The target was pyridoxamine 5'-phosphate oxidase from a Deltaproteobacteria bacterium, possibly a single domain of it. Enzymes of this family make the active form of vitamin B6. The site posed a mixed chemical problem. Greasy residues (L17, I100, L105, L107, P108) lay beside a polar stretch (S32, K34, G35, S36) with backbone groups open to hydrogen bonds, and lysines K34, K103 and K106 added positive charge. A binder had to cover the grease and still satisfy the polar parts.

Everything here was computed: the complexes were modelled, and the binding outcomes were predicted from those models, not measured.

The target sequence: MGLIEDEHKSFIEEVGLCYVATASSDGEPNVSPKGSIMVLDEDHLAFADIMSPGSRANLEQNQRVAVYVCRPEKFQGFQFKGTAELAQDGPVYDRLAAAIEEKGLKLPPIQNAVTVTVKEIRGLGE

The binder, a 66-residue minibinder, began as: NVSKEEIEEVYKNAKKSLRKKAKDNPEEYTDDKVKEYLEAIKSIKEAAKKSDKPLQILAKYFNLLQ

Structure prediction before any mutation:
């Protein structure tokens, strides 16, 4: 039904690192890595903003986002494009915090849970 | 696969990066913030040593040190 299939979910869970591209309202780009990426459901991804001031500033003025995940040693990758919403609490926030806690990590508080509504997925060579 | 020696090297690099950020941005990196980040950096190292997927754990350094 939605765009995110089991193949994408398994891939994201195996790699665990993504790169997030954002832009200001007038188009100034930012790209940075994120180590907390998860699939929420067939239409949504999520990642944590702990100390991502460039990405945060852009997403506050421009919701458009691209998330790239790749495993170069197998020539595999996917770009997920869509729109982002930021939340300082709620069920997505709690899921991201719980995932950190389950790994035994003691990180600073999540400032924003970022939910991406995926509108397009492109694999390598597409 | 990542060896325990490689995990220790990444840990040393993460601490070095934090020290540089604190030197370059002293108003943003208060003593309390540096202490909090040092504890987080150490917790990532300890979790990576116990994980069957240490690279995923080490990726969390990117959430702290951008």
């Amino acid at each position: 039904m939605g765009l995110i299939e089991d193949e994408h979910k398994s891939f994201i869970e195996e790699v665990g690192l993504c790169y997030v591209a954002t832009a200001s309202s007038d188009g100034e780009p930012n790209v940075s890595p994120k180590g907390s990426i998860m699939v929420l459901d067939e239409d949504h991804l999520a990642f944590a903003d702990i100390m991502s001031p460039g990405s945060r500033a852009n997403l506050e003025q421009n919701q458009r986002v691209a998330v790239y995940v790749c495993r170069p040693e197998k020539f595999q990758g996917f770009q997920f494009k869509g729109t982002a919403e930021l939340a300082q609490d709620g069920p997505v926030y709690d899921r991201l915090a719980a995932a950190i806690e389950e790994k035994g990590l003691k990180l600073p508080p999540i400032q924003n849970a970022v939910t991406v509504t995926v509108k397009e997925i492109r694999g390598l060579g597409e | 696969n990542v060896s325990k020696e490689e995990i220790e090297e990444v840990y040393k690099n993460a601490k070095k990066s934090l020290r540089k950020k604190a030197k370059d941005n002293p108003e943003e990196y208060t003593d309390d913030k540096v202490k909090e980040y040092l504890e987080a950096i150490k917790s990532i190292k300890e979790a990576a040593k116990k994980s069957d997927k240490p690279l995923q754990i080490l990726a969390k350094y990117f959430n702290l040190l951008q």

In the starting model, helices 2 and 3 of the binder and its C-terminal end made the contacts. This was the first working design.

Trial 1: positions 43 and 62

Two substitutions came together: S to W at position 43, in helix 2, and F to W at position 62, in helix 3. The binder's S43 had packed against the target's K106 and hydrogen-bonded to its backbone, while F62 had packed on the target's L17 and P33.

Now, when it came to this pair, binding to the target was predicted to get far worse, and the working design stayed as it was. The model gave no trustworthy placement, so new contacts could not be read. Added bulk at one or both positions may have been the trouble, but the pair cannot say which.

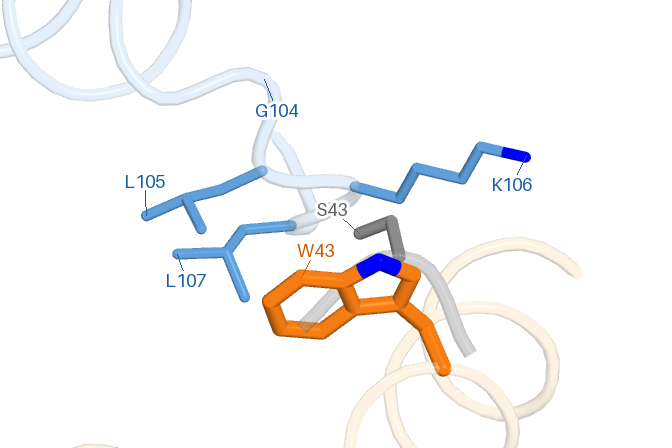
S43W in close-up, with the old side chain in gray, the new one in orange and the target's G104, L105, K106 and L107 in blue. Throughout, dashed lines are the polar contacts of just the one model drawn; the description keeps to bonds found in a majority of the models.

Trial 2: position 62

The substitution was F to T at position 62, alone. The binder's F62 covered the target's L17 and P33.

With T at 62, the modelled association of this binder with the target seemed to deteriorate, and F62 was kept. Again the binder could not be placed with confidence. A likely reason is that T is smaller and more polar than F, and so a poorer cover for a leucine and a proline.

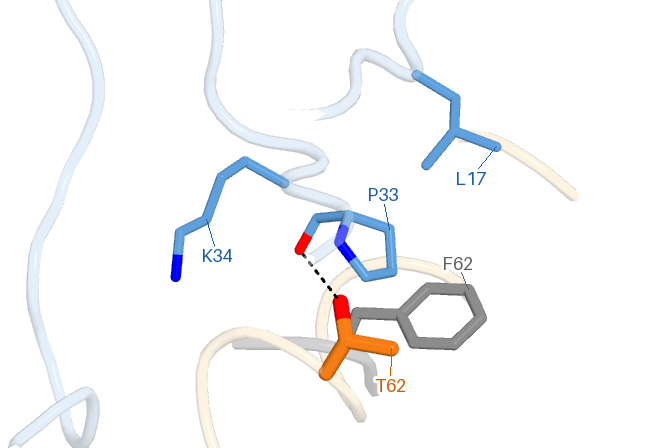
F62T in close-up, with the target's L17, P33 and K34.

Trial 3: position 36

Next came E to F at position 36, in helix 2, where the binder's E36 packed on the target's P108.

Once F was in place, the interaction with the target was, by prediction, undermined, and E36 stayed. With no reliable pose, the contacts do not explain why. An aromatic ring near a proline can look sensible on paper, yet it was not favored here.

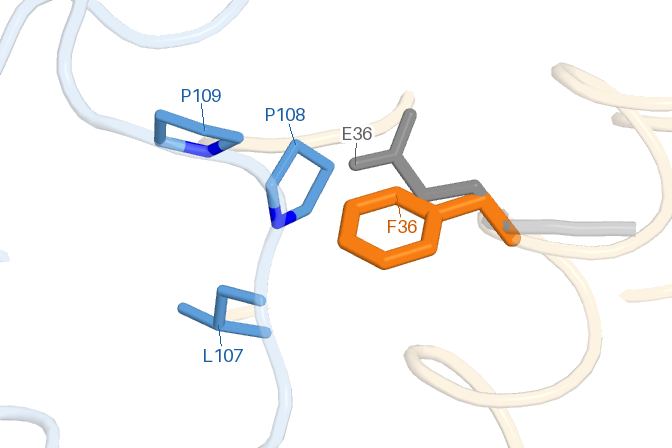
E36F in close-up, with the target's L107, P108 and P109.

Trial 4: position 63

The substitution was N to D at position 63, in helix 3. The binder's N63 packed on the target's G35, and its side chain hydrogen-bonded to the G35 backbone and to S36. Its own backbone also paired with that of the target's M51.

Now, when it came to D at 63, binding to the target was predicted to get better, and D63 joined the working design. Its side chain now hydrogen-bonded to the backbone of both G35 and S36, and the M51 pairing remained. The binder's K60 lost its packing on L107. Negative charge probably suits this polar stretch, which includes the lysine K34.

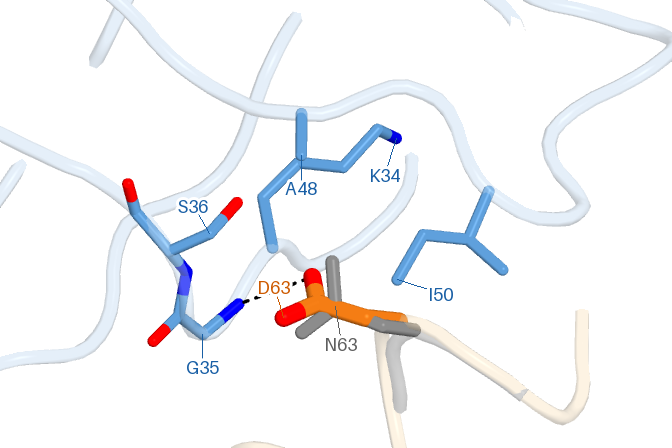
N63D in close-up, with the target's K34, G35, S36, A48 and I50.

Trial 5: position 40

Here A became W at position 40, in helix 2. The binder's small A40 packed on the target's L107.

With W at 40, the association of this binder with the target seemed, in the predictions, to deteriorate, so A40 stayed. W40 reached K106, L107 and P108, but the binder's E36 and Y37 both lost their packing on P108. The large side chain probably displaced its neighbors.

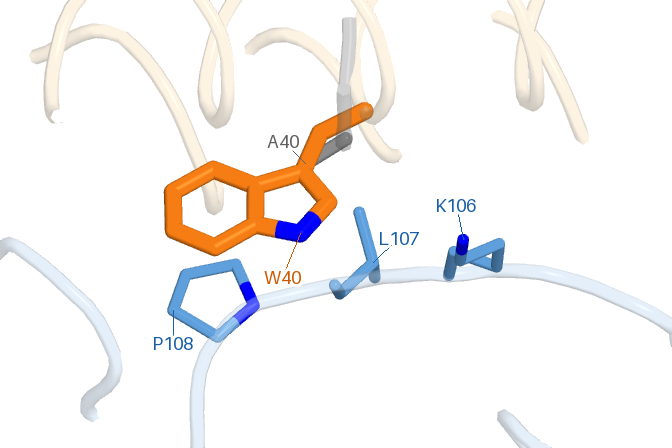
A40W in close-up, with the target's K106, L107 and P108.

Trial 6: position 66

The substitution was Q to E at position 66, the binder's last residue. Q66 had hydrogen-bonded to the target's S32 and to the backbone of P33.

Once E was in place, the interaction with the target was predicted to be strengthened, and E66 was carried forward. It formed a salt bridge with the target's K34, hydrogen bonds to N30, S32, S52 and S55, and a backbone pairing with M51. Opposite charges offer a simple likely reason.

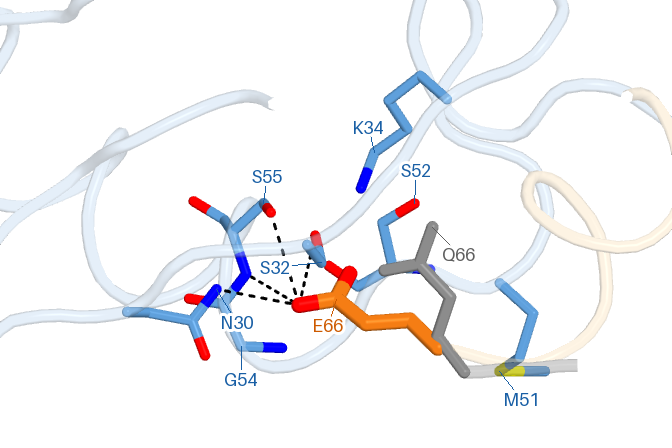
Q66E in close-up, with the target's N30, S32, K34, M51, S52, G54 and S55.

Trial 7: position 60

K became Y at position 60, in helix 3. The binder's K60 hydrogen-bonded to the backbone of the target's G35 and packed on G35 and L105.

Now, when it came to Y at 60, binding to the target was predicted to get better, and Y60 entered the working design. It gave up the hydrogen bond but packed on G35, S36, I100, K103 and L105. E66 lost its backbone pairing with M51 and a hydrogen bond to S55. The broader packing probably outweighed those losses.

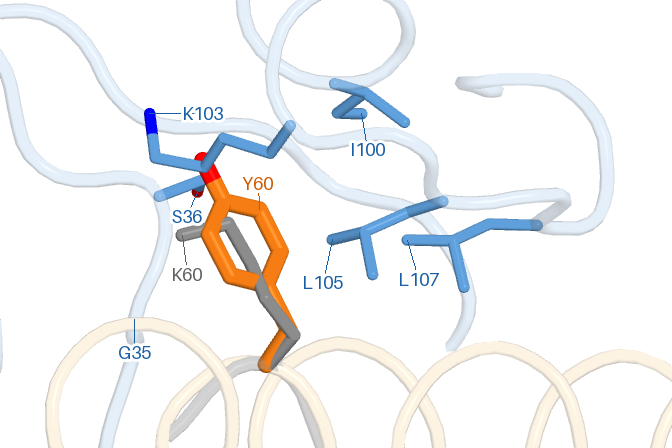
K60Y in close-up, with the target's G35, S36, I100, K103, L105 and L107.

Trial 8: position 37

This was Y to H at position 37, in helix 2, where the binder's Y37 packed on the target's M51 and P108.

With H at 37, the modelled association of this binder with the target seemed to hold, and the working design kept Y37. H37 only grazed M51 and P108. Elsewhere the binder's Y29 packed on M51, and E66 regained its backbone pairing there, which may have offset the loss.

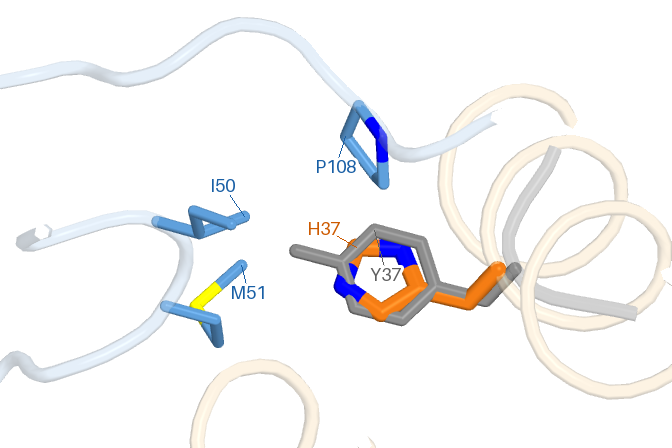
Y37H in close-up, with the target's I50, M51 and P108.

Trial 9: position 20

K became Q at position 20, in helix 1, a residue with no lasting contact with the target.

Once Q was in place, the interaction with the target was predicted to be preserved, and K20 was retained. Q20 made no lasting contact either. E66 gained hydrogen bonds to the target's S32 and S55, with no predicted benefit.

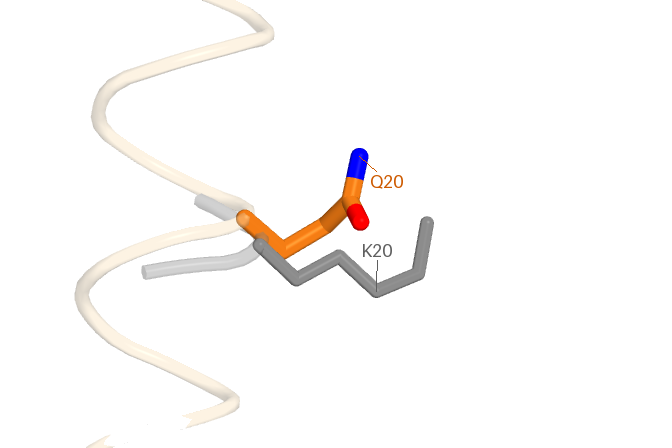
K20Q in close-up, with no target residue near enough to be drawn.

Trial 10: position 40

Position 40 came up again, this time A to Q. The binder's A40 still packed on the target's L107.

Now, when it came to Q at 40, binding to the target was predicted to get worse, and A40 stayed. Q40 touched K106, L107 and P108, while E36 and Y37 lost P108 and D63 lost its backbone pairing with M51. As with W, the larger side chain likely cost more than it brought.

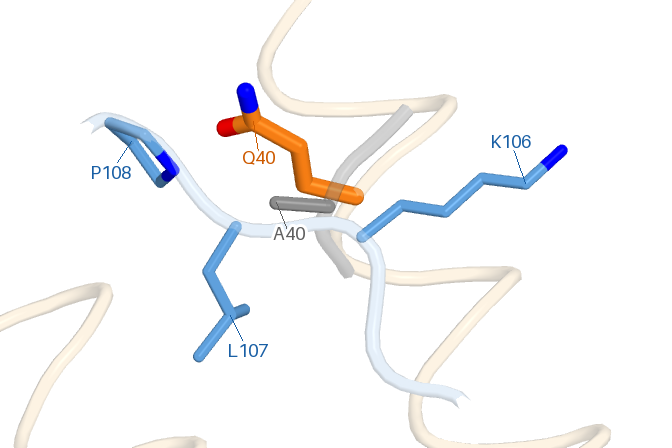
A40Q in close-up, with the target's K106, L107 and P108.

Trial 11: position 60

The substitution was Y to R at position 60. The binder's Y60 packed on the target's G35, S36, I100, K103 and L105.

With R at 60, the association of this binder with the target seemed, by prediction, to hold, and Y60 was kept. R60 hydrogen-bonded to the G35 backbone and packed on G35, S36 and L105, but D63 lost contacts with K34 and S36. R probably traded greasy contact for polar contact, so an aromatic ring was not essential.

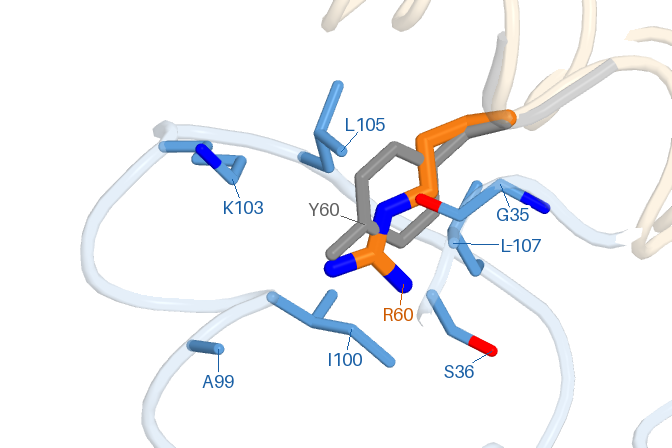
Y60R in close-up, with the target's G35, S36, A99, I100, K103, L105 and L107.

Trial 12: position 56

Q became D at position 56, in helix 3. The binder's Q56 side chain hydrogen-bonded to the backbone of the target's E13 and E14.

Once D was in place, the interaction with the target was predicted to be preserved, and the working design kept Q56. The shorter D56 made only slight contact with E13, E14, V15 and G16. E66 gained contacts with S32, M51 and S55, which may have compensated.

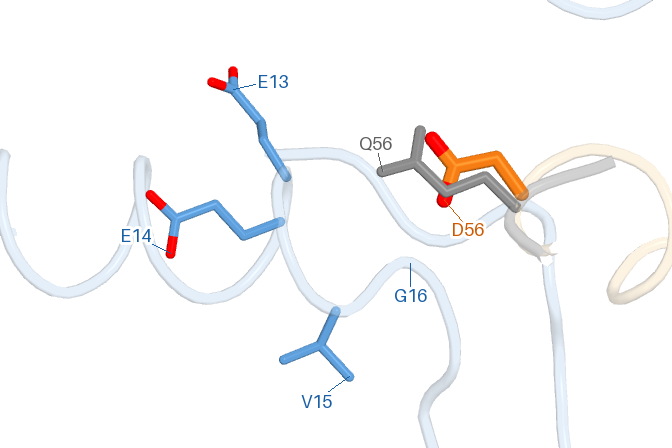
Q56D in close-up, with the target's E13, E14, V15 and G16.

Trial 13: positions 17 and 30

Two substitutions came together: S to A at position 17, in helix 1, and T to S at position 30, in a loop. Neither binder residue had lasting contact with the target.

Now, when it came to this pair, binding to the target was predicted to get better, and both were carried forward. Neither new residue touched the target, though A40 now packed on P108 and E66 paired with the M51 backbone. The contacts do not really explain the gain. Alanine does favor helices, so a steadier helix 1 is possible, but the two were never separated.

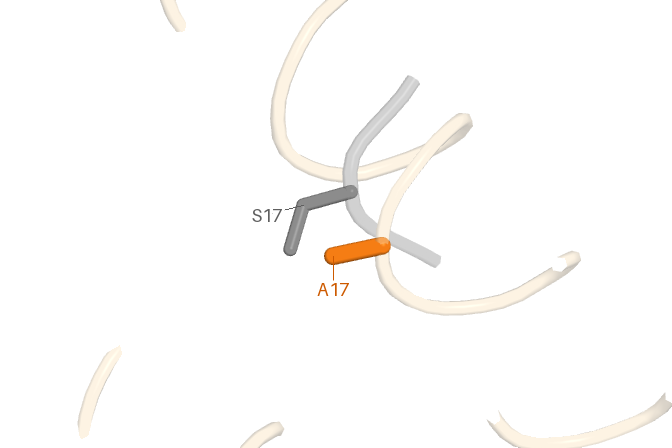
S17A in close-up, with no target residue near enough to be drawn.

Trial 14: position 61

Y became F at position 61, in helix 3, a residue without lasting target contact.

With F at 61, the modelled association of this binder with the target seemed to hold, and Y61 stayed. F61 made no lasting contact, which fits the flat result. E66 additionally packed on the target's S55.

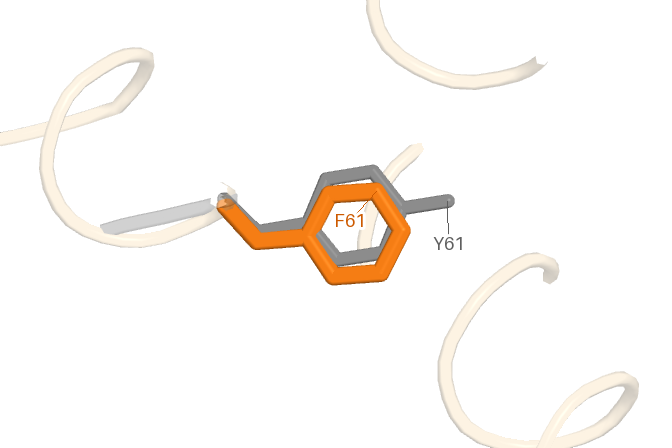
Y61F in close-up, with no target residue near enough to be drawn.

Trial 15: position 52

D became E at position 52, in a loop away from the target.

Once E was in place, the interaction with the target was predicted to be preserved, and D52 was kept. No contacts changed, and the charge was the same.

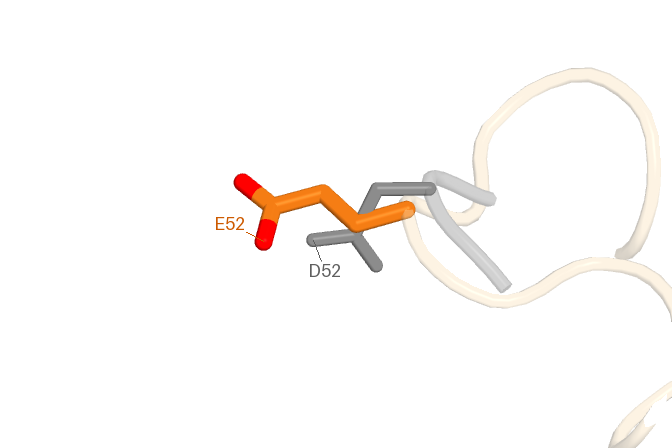
D52E in close-up, with no target residue near enough to be drawn.

Trial 16: position 13

N became I at position 13, in helix 1, again without lasting target contact.

Now, when it came to I at 13, binding to the target was predicted to stay where it was, and N13 was kept. I13 touched nothing on the target. Around it, S43 gained L105 and K53 gained the E13 backbone, while Y37 lost M51 and A40 lost P108, perhaps a rough balance.

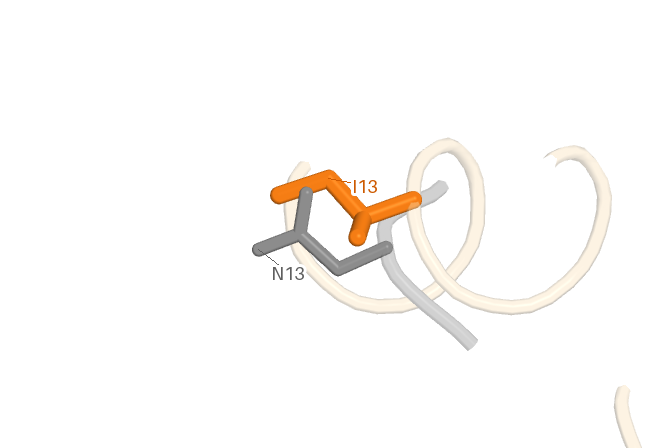
N13I in close-up, with no target residue near enough to be drawn.

The overall best was the design from trial 13, carrying S17A, T30S, K60Y, N63D and Q66E, and predicted to bind far better than the start: NVSKEEIEEVYKNAKKALRKKAKDNPEEYSDDKVKEYLEAIKSIKEAAKKSDKPLQILAYYFDLLE

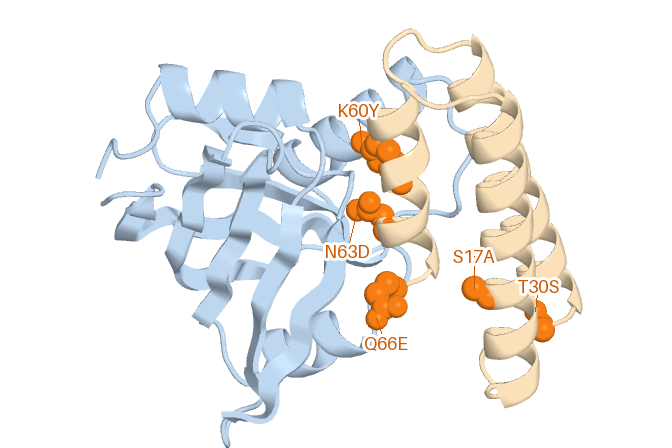
The whole final complex, with the target in pale blue, the binder in pale orange and the side chains that differ from the start as orange spheres.

What this target wants from a binder

The predictions favor acid along the polar stretch. D at 63 meets the backbone of G35 and S36, and E did better than Q at 66. The salt bridge from E66 to K34 does not appear in the final model, however, so its share is uncertain.

At 60 they favor a long or broad side chain. Y improved on K, and R matched Y. At 62, keep F over L17 and P33, since T was worse; W was tried only alongside S43W.

At 40, keep alanine against L107, because both W and Q were worse and cost neighbors their hold on P108. Keep E at 36 rather than F. Positions 37 and 56 tolerated H and D, so their contacts seem less critical.

Avoid bulk where helix 2 sits close, and avoid trading F62 for something small and polar. Residues away from the interface mostly changed little, although the pair at 17 and 30 shows they can still matter, for reasons the contacts leave open.